Client: The site mixes exposed hydrophobic and aromatic side chains with charges of both signs, spread over strands and loops. How does a nanobody cover the greasy parts and still accommodate the charges?

The target is a DUF7330 domain-containing protein from Suillineae: MIILEKQLQDECAEVEEAGKDQTEAANNAMDDAPPPAYSTHVQHTSSSGSTEFQPPSKPTNFLSLVLKDKPIRGCYVIDPRMEIPLNLLPPLNTGETDQERKNLFLRTKDGSIDADIWLVGQEEATPRSGRRTTLSLSSDDGSITAKINTVKVIAPFLLDIYSRDGRVTVLLPRSFHGSLLLTTRQSTKLSDDLMQQSTMLSTVEHTRRYFVGDTGDVSHRLFGNDWNGDELKVVSRDGRIIIRYKDEAELPKFGFFSRIFSS

The starting nanobody is: QVQLVESGGGLVQAGGTLKLSCAASGSIFYIYSMAWYRQAPGKQRELVASIDEFNDIDYADSVKGRFTISKDNAENTLYLRMNSLKPEDTAVYYCKADIRSSAGLGDYWGQGTQVTVSS

Predicted structure:
């Protein structure tokens, strides 16, 4: 039994500094694997083992937030299966059709974006309706950090990030299986763990293209492009692009220093 | 693919009025700004007017008070209403849009429409 909704709610309600000094509380992040913590017993929040869905951050769909000067910082729980009455849908962006409405659209011109995004799936993979969950984040001058978390088995997603001058950092779930299309005049860095799962497909001018996962799913033919899995598109005209896994371990610097100082 | 098509240019006498249109079509994710530029013979292309997603508008000094930029989001169309036209307004007028699309870099230009103001 996966009791991920309760932990999701707790994480979204609690800022990073959860867990206090250890910060190990980040391990209760909802990866595509079952959470290590038994949501149950949970001694800290109201996570006393109920499987009833009562999130502190209610799921939504087709959320659009457009600001001019202010940063966007938040935790966004997106359920792409949630139906929204037509009169409550956000207005379409310029040039957007009803079919192109994004499941999450975050735009600020001059502010930064720090988005902790939780995609809600189902207990089992499928049904595959062929429609991907679409997420769009953009800022001209601010940095963009996007962290993608998953609850259960999610549908494929397309994450589209645009910045003119800002640094872009994307933290992907380990379940990510699909393409990366990265464009910048500056540097692009994939973490070592992500690079080990990636195949470079092309580098043309300022654009690098990778495929993450089993290359047997990638058509090497120039035609017949029916891949409908995960996709990340990032453009930062003058900013760095950094892509890594959300649960990727950095070097355990504290462990090294701790051992030296302790001995 | 994204396409911008201008229309509404032509020959007009000094003091006259023209209205230019620019229709945007294609796979557009978001339009950040749109603008009119012009290029007179022997001169460099210059900004005439711009409008962004927040309806902030900027005009070149030479057209302030005479030209009005506007957009119609339902029709994906940019307009330039040009009043009190002068011979020095004679130029090819270009539509520019800063658009997020699958192609990546974002700047798109139309082919231009000729405006000729006779004295």
């Amino acid at each position: 039994m996966i009791i991920l909704e309760k932990q999701l709610q707790d994480e979204c309600a609690e800022v990073e500094e959860a867990g206090k000094d250890q910060t190990e509380a980040a391990n209760n992040a909802m990866d595509d694997a079952p959470p290590p913590a038994y949501s149950t017993h949970v001694q800290h929040t109201s996570s006393s083992g109920s499987t009833e869905f009562q999130p502190p951050s209610k799921p939504t769909n087709f959320l659009s937030l457009v600001l001019k000067d202010k940063p966007i910082r938040g935790c966004y729980v997106i359920d792409p299966r949630m139906e929204i009455p037509l009169n409550l849908l956000p207005p379409l962006n310029t040039g957007e059709t009803d079919q192109e409405r994004k499941n999450l659209f975050l735009r600020t011109k001059d502010g930064s974006i720090d988005a902790d995004i939780w995609l809600v799936g189902q207990e089992e993979a499928t049904p595959r309706s062929g429609r991907r969950t679409t997420l769009s984040l953009s800022s001209d001058d601010g940095s963009i950090t996007a962290k993608i978390n998953t609850v259960k088995v999610i549908a494929p997603f397309l994450l589209d990030i645009y910045s003119r001058d800002g640094r872009v950092t994307v933290l992907l779930p380990r379940s990510f299986h699909g393409s990366l299309l990265l464009t910048t005049r500056q540097s692009t860095k994939l973490s070592d763990d992500l690079m080990q799962q990636s195949t470079m497909l092309s580098t043309v001018e300022h654009t690098r293209r990778y495929f993450v996962g089993d290359t047997g799913d990638v058509s090497h033919r120039l035609f017949g492009n029916d891949w409908n899995g995960d996709e990340l598109k990032v453009v930062s005209r003058d900013g760095r692009i950094i892509i890594r896994y959300k649960d990727e371990a950095e070097l355990p610097k504290f462990g090294f220093f701790s051992r030296i100082f302790s001995s | 693919q994204v396409q911008l098509v201008e229309s509404g240019g032509g020959l007009v006498q000094a003091g006259g009025t023209l209205k230019l249109s620019c229709a945007a079509s294609g796979s557009i994710f978001y339009i950040y700004s749109m603008a009119w530029y012009r290029q007179a013979p022997g001169k460099q292309r210059e900004l005439v007017a711009s409008i962004d997603e927040f309806n902030d508008i900027d005009y070149a000094d030479s057209v302030k008070g005479r030209f009005t930029i506007s957009k119609d989001n339902a029709e994906n169309t940019l307009y330039l209403r040009m009043n009190s036209l002068k011979p020095e307004d004679t130029a090819v007028y270009y539509c520019k849009a800063d658009i997020r699309s699958s192609a990546g870099l974002g700047d798109y230009w139309g082919q231009g429409t000729q405006v000729t103001v006779s004295s």

Consultant: The structures and binding effects here all come from computation, not measurement. Numbering runs sequentially along each chain, without an antibody scheme.

In the binder's CDR1, Y30 rests against target F105 and R107, and Y32 against target R107, S138 and Y162. In CDR2, F54 covers target V66, L67, K68 and K109, while E53 and D56 form salt bridges with target R107 and K68, respectively. In CDR3, R100 pairs with target D160 and leans on target Y162. Each trial is compared with the best design so far, the template.

Client: I'm thinking about I28R/D107F for the binder. Worth it?

Consultant: Probably not; binding is predicted to fall. Binder I28 only grazes target E96, and binder D107 only grazes target R237. The variant cannot be placed reliably on the target, so contacts don't explain the decline.

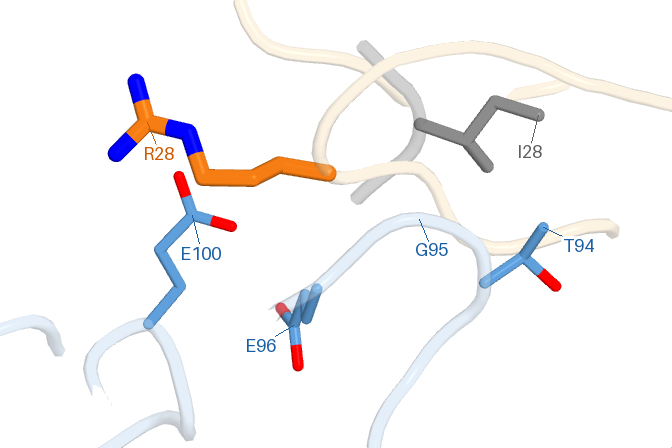
I28R near target T94, G95, E96 and E100, with the old side chain gray, the new one orange and target residues blue. Each close-up shows one of several predicted models, with close polar atoms joined by dashes; the text goes by what most predictions agree on, which may be fewer bonds.

Client: Is binding better after G104R/D107I, or not?

Consultant: Not better; it is predicted to be about the same. These CDR3 positions give up faint contacts with target V235 and R237, and neither replacement finds a lasting partner. Binder N76 settles against target T94, with no net benefit.

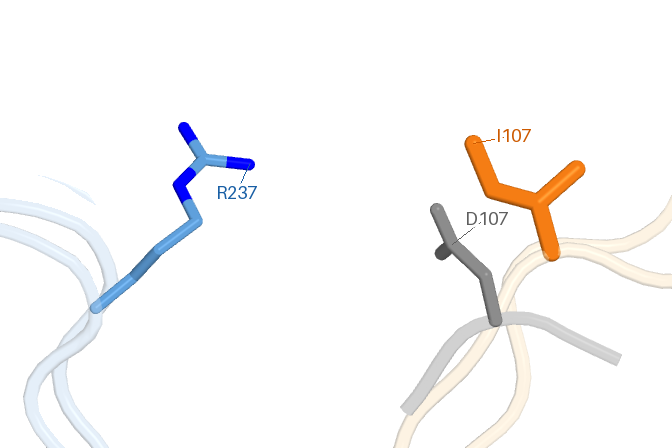
D107I beside target R237.

Client: Is the F54L/G104I variant a poorer binder than the template?

Consultant: Yes, a far poorer one in the prediction, with no dependable pose. Binder F54 covers the patch around target V66, whereas G104 hardly reaches target V235. Losing the broad ring is a plausible cause, but this trial doesn't separate the mutations.

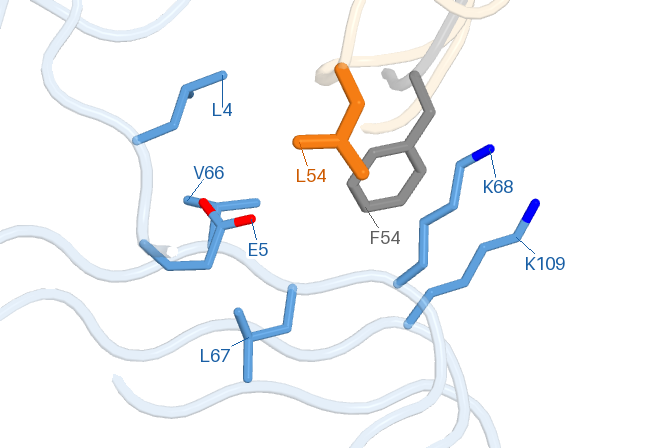
F54L with target V66, L67, K68 and K109.

Client: If we introduce E53S, should we expect the binder to improve?

Consultant: No, expect no meaningful change. The salt bridge to target R107 becomes a hydrogen bond. Meanwhile binder F54 extends onto target R107 and T108, and binder D56 pairs with target K109, which may offset the lost charge.

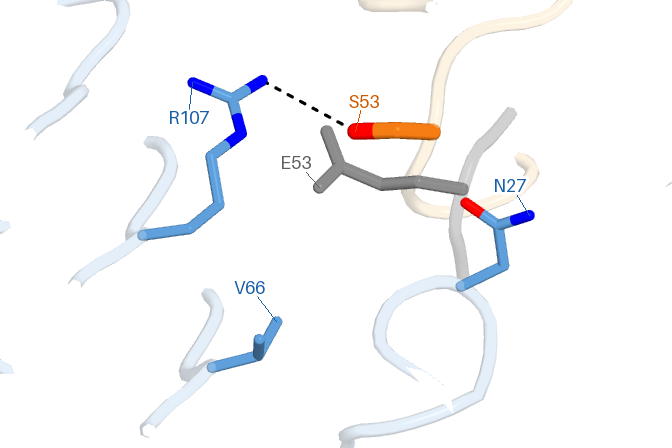
E53S near target V66 and R107.

Client: For my report, what is the expected effect of E53D?

Consultant: It is expected to enhance binding, and it joins the template. Aspartate keeps the salt bridge to target R107 with a side chain one carbon shorter. Binder F54 and D56 gain the same contacts as with serine, so those alone don't explain the improvement. My inference is that this position benefits from being both short and negative.

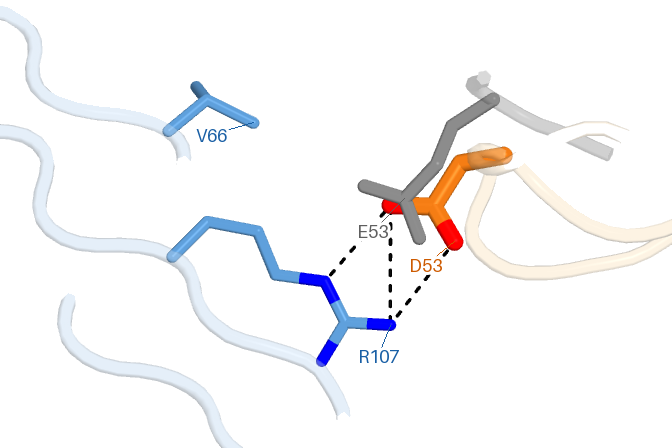
E53D near target V66 and R107.

Client: Is Y32F worth making?

Consultant: Not for binding; no real change is expected. Phenylalanine lies against target R107, S138 and Y162 just as tyrosine does, suggesting that the hydroxyl adds little. The template keeps Y32.

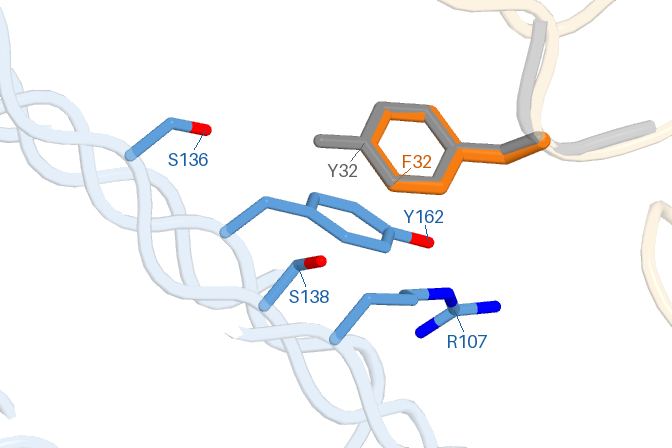
Y32F among target R107, S136, S138 and Y162.

Client: Is binding better after Y30I?

Consultant: No, it's predicted to be worse. Binder Y30 sits against target F105, which isoleucine only brushes. A shorter, branched side chain probably cannot replace the contact between two rings.

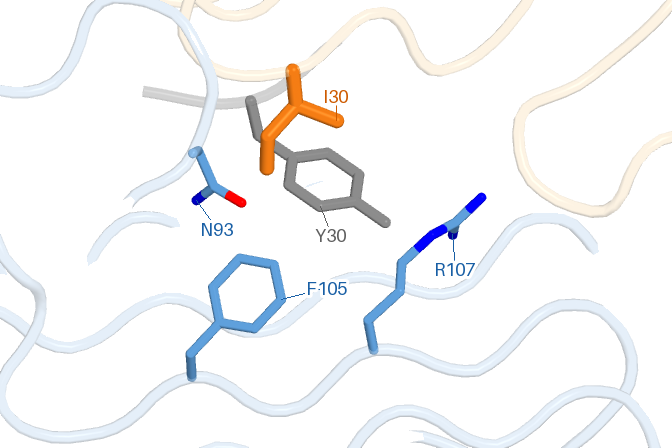
Y30I with target N93, F105 and R107.

Client: Does Y30R/F54W make a poorer binder than the template?

Consultant: Yes, a poorer one is predicted. Binder position 30 trades its contact with target F105 for a positive charge near target R107, which likely repels it. Tryptophan at 54 reaches the same residues as phenylalanine, but the pose shifts and binder Y32 leaves target R107 and S138. Either mutation could be responsible.

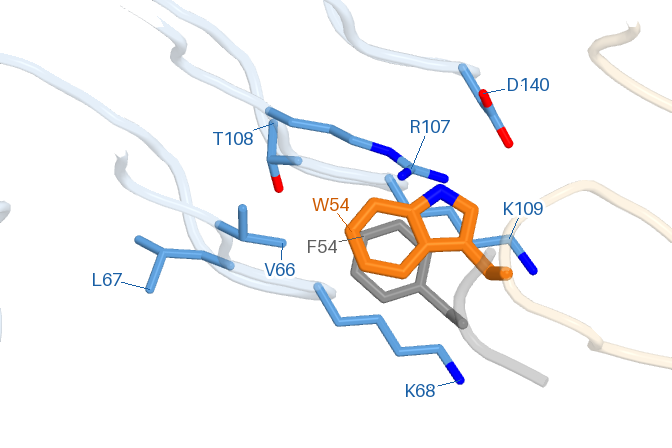
F54W with target V66, L67, K68, R107, T108 and K109.

Client: If we introduce F54W/D107E, should we expect improvement?

Consultant: No, expect a large decline. In the current template, binder D107 forms a salt bridge with target R237; glutamate merely skims target T183. The binder shifts, W54 lacks phenylalanine's contacts with target R107 and T108, and binder D98 also loses its bridge to R237. New contacts, including binder F29 against target G95 and E96, don't compensate. Both tryptophan variants move the pose, hinting that the ring is too bulky, though neither isolates it.

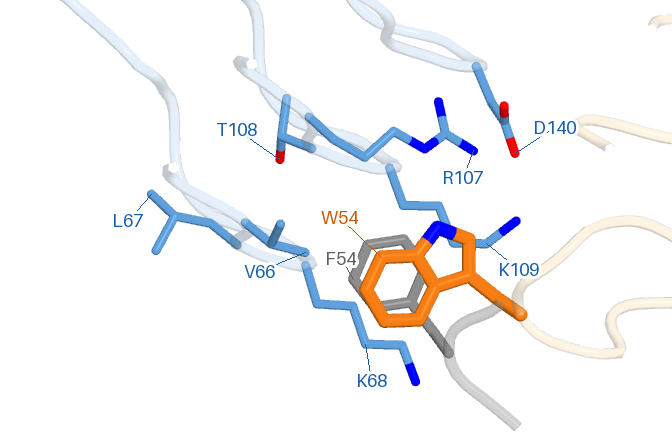
F54W amid target V66, K68, R107, K109 and D140.

Client: In short, what is the expected effect of D98N?

Consultant: Essentially none, so the template stays. Binder D98 gives up its salt bridge with target R237, and the neutral amide only glances off target Y162. That bridge appears dispensable, perhaps because water competes well for exposed charges.

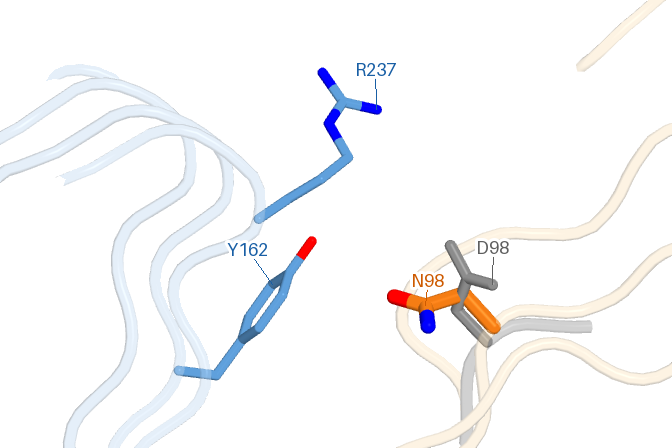
D98N near target Y162 and R237.

Client: I'm considering Y32R/D107Y. Worth it?

Consultant: Probably not; weaker binding is predicted. Arginine at binder 32 keeps contact with target Y162 but loses target R107 and S138. Target R237 also loses its salt bridges to binder D107 and D98, and the new tyrosine scarcely reaches it. The cost could come from either site.

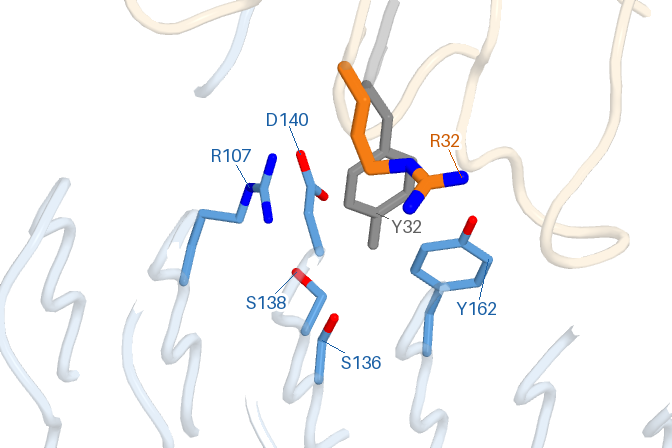
Y32R among target R107, S138, D140 and Y162.

Client: Is binding better after Y32I/D107Q, or not?

Consultant: Not better; it is modelled as worse. Isoleucine makes only slight contact with target R107, D140 and Y162, where the ring fits closely. Glutamine drops the bridge to target R237 and finds no stable substitute. This fits a preference for a ring at binder 32, although the second mutation clouds the comparison.

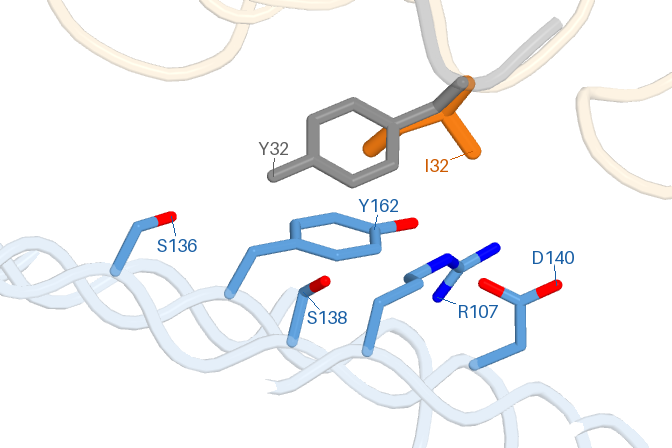
Y32I among target R107, S138, D140 and Y162.

Client: Is S27D/Y32K a poorer binder than the template?

Consultant: Yes, it is predicted to be far poorer. Binder position 27 has no persistent contact before or after. Lysine at 32 pairs with target D140 and still meets target Y162, but loses target R107 and S138, while binder D98 and D107 both let go of target R237. A new salt bridge apparently cannot pay for those losses.

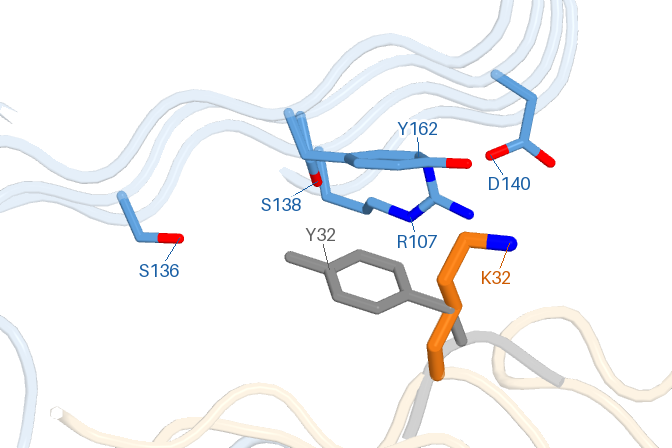
Y32K among target R107, S138, D140 and Y162.

Client: Should we expect F29S/S102G to improve the binder?

Consultant: Yes, improvement is expected, and both mutations enter the template. Binder F29 has a backbone hydrogen bond to target N93 and lies against target E100; serine just grazes target T94. Glycine gives up a faint contact with target K233.

Elsewhere, binder R100 gains contact with target Y162. Binder L105 leaves target V235 for target R185 and a backbone hydrogen bond to target R237, although binder D107 loses its salt bridge. The benefit may come from the loops resettling, and neither mutation can be credited alone.

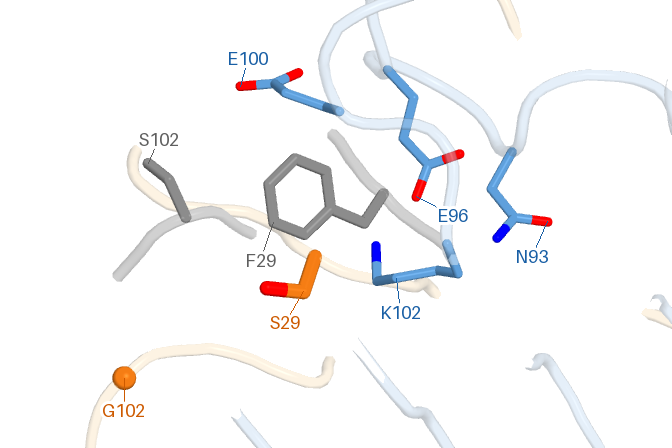
F29S/S102G with target N93, E96, E100 and K102.

Client: What effect should I report for R100L/L105M?

Consultant: It is expected to enhance binding, and it becomes the template. Leucine at binder 100 still touches target D160, but gives up the salt bridge and arginine's contacts with target Y162 and V235. Methionine at 105 takes over that surface, leaving the old leucine's partners, target T183, R185, H206 and R237.

Binder S29 and A74 gain backbone hydrogen bonds to target N93 and T94, though binder D52 approaches the like charge of target D140. Flexible, nonpolar cover for Y162 and V235 may help, as may the new hydrogen bonds.

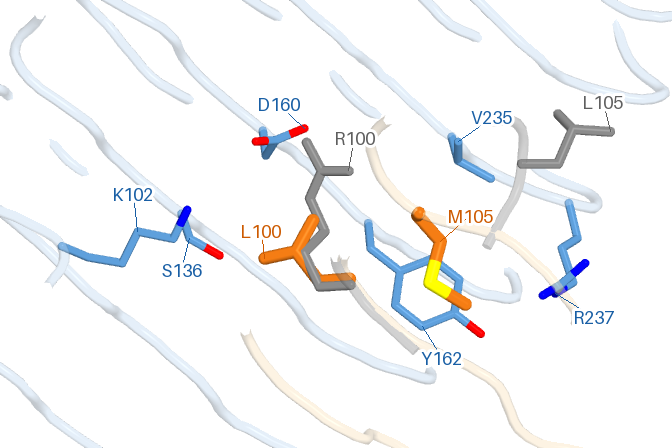
R100L/L105M near target D160, Y162, V235 and R237, with the old binder overlaid on the new pose.

Client: Would I28L/D53W be worth it?

Consultant: Probably not; binding is predicted to fall sharply. Binder position 28 loses only marginal contacts with target T94 and E96. Tryptophan at 53 lies against target V66 and R107 but cannot form aspartate's salt bridge, and binder N76 loses its hold on T94. Since serine is tolerated at 53 in an earlier template, bulk is a likelier culprit than lost charge alone, though I28L may contribute.

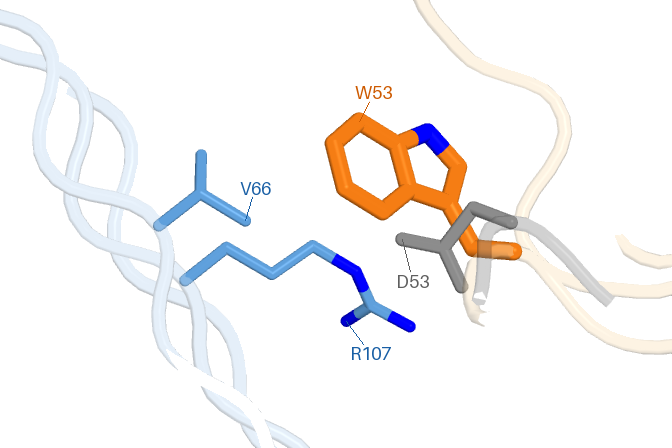
D53W beside target V66 and R107.

Client: Is binding better after L100R/A103G?

Consultant: No, it's predicted to be worse. Arginine regains the bridge to target D160 and contact with target Y162 and V235, while glycine loses a light touch on target K233. The backbone hydrogen bonds from binder S29 and A74 disappear, as does the unfavorable approach of binder D52 to target D140. Those bonds may matter more than the improved charge pairing, but the two mutations aren't separated.

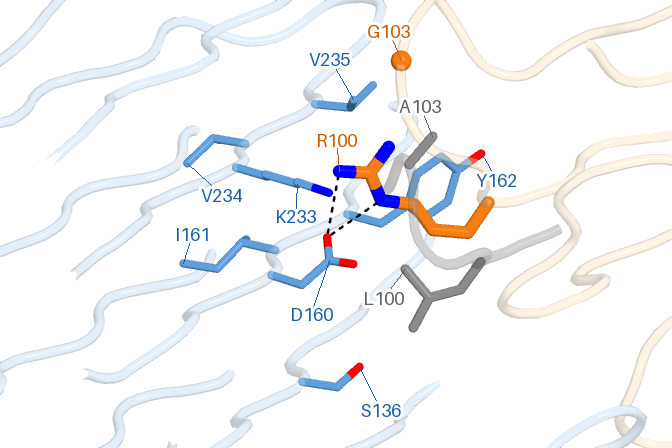
L100R/A103G with target D160, Y162, K233 and V235.

Client: Which design comes out best overall?

Consultant: The one carrying F29S/E53D/R100L/S102G/L105M. It is predicted to bind far better than the start, with a confidently modelled interface.

Its sequence is: QVQLVESGGGLVQAGGTLKLSCAASGSISYIYSMAWYRQAPGKQRELVASIDDFNDIDYADSVKGRFTISKDNAENTLYLRMNSLKPEDTAVYYCKADILSGAGMGDYWGQGTQVTVSS

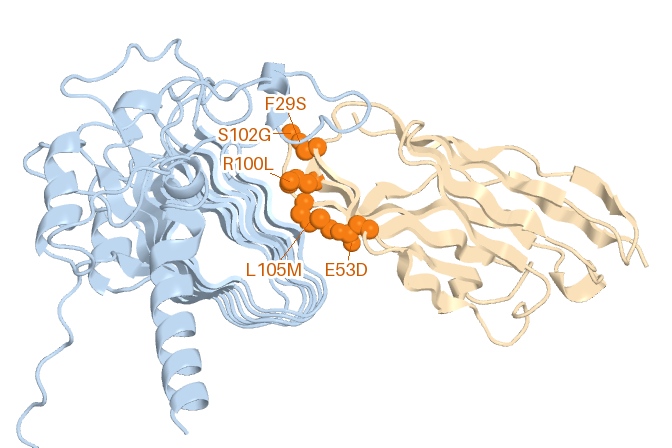
The final complex, with the target pale blue, the binder pale orange and side chains that differ from the start as orange spheres.

Client: So what does this target want from a binder?

Consultant: The predictions favor aromatic rings at binder 30, against target F105; at 32, against target R107, S138 and Y162, where tyrosine or phenylalanine serves; and at 54, where phenylalanine covers the patch around target V66. Beside these they favor short acids, with binder D53 meeting target R107 and binder D56 meeting target K68 and K109.

In CDR3 they favor the nonpolar pair L100 and M105 over target D160, Y162 and V235. Binder D107 pairs with target R237 in the final model, though that bridge seems optional. Binder S29 and framework N73, A74 and N76 hold the target loop at N93 and T94 through hydrogen bonds involving the backbone.

The predictions argue against aliphatic or positive replacements for the rings and against tryptophan at binder 53 or 54, though most of that evidence comes from paired mutations. They also discourage adding a salt bridge at the expense of the contacts around it.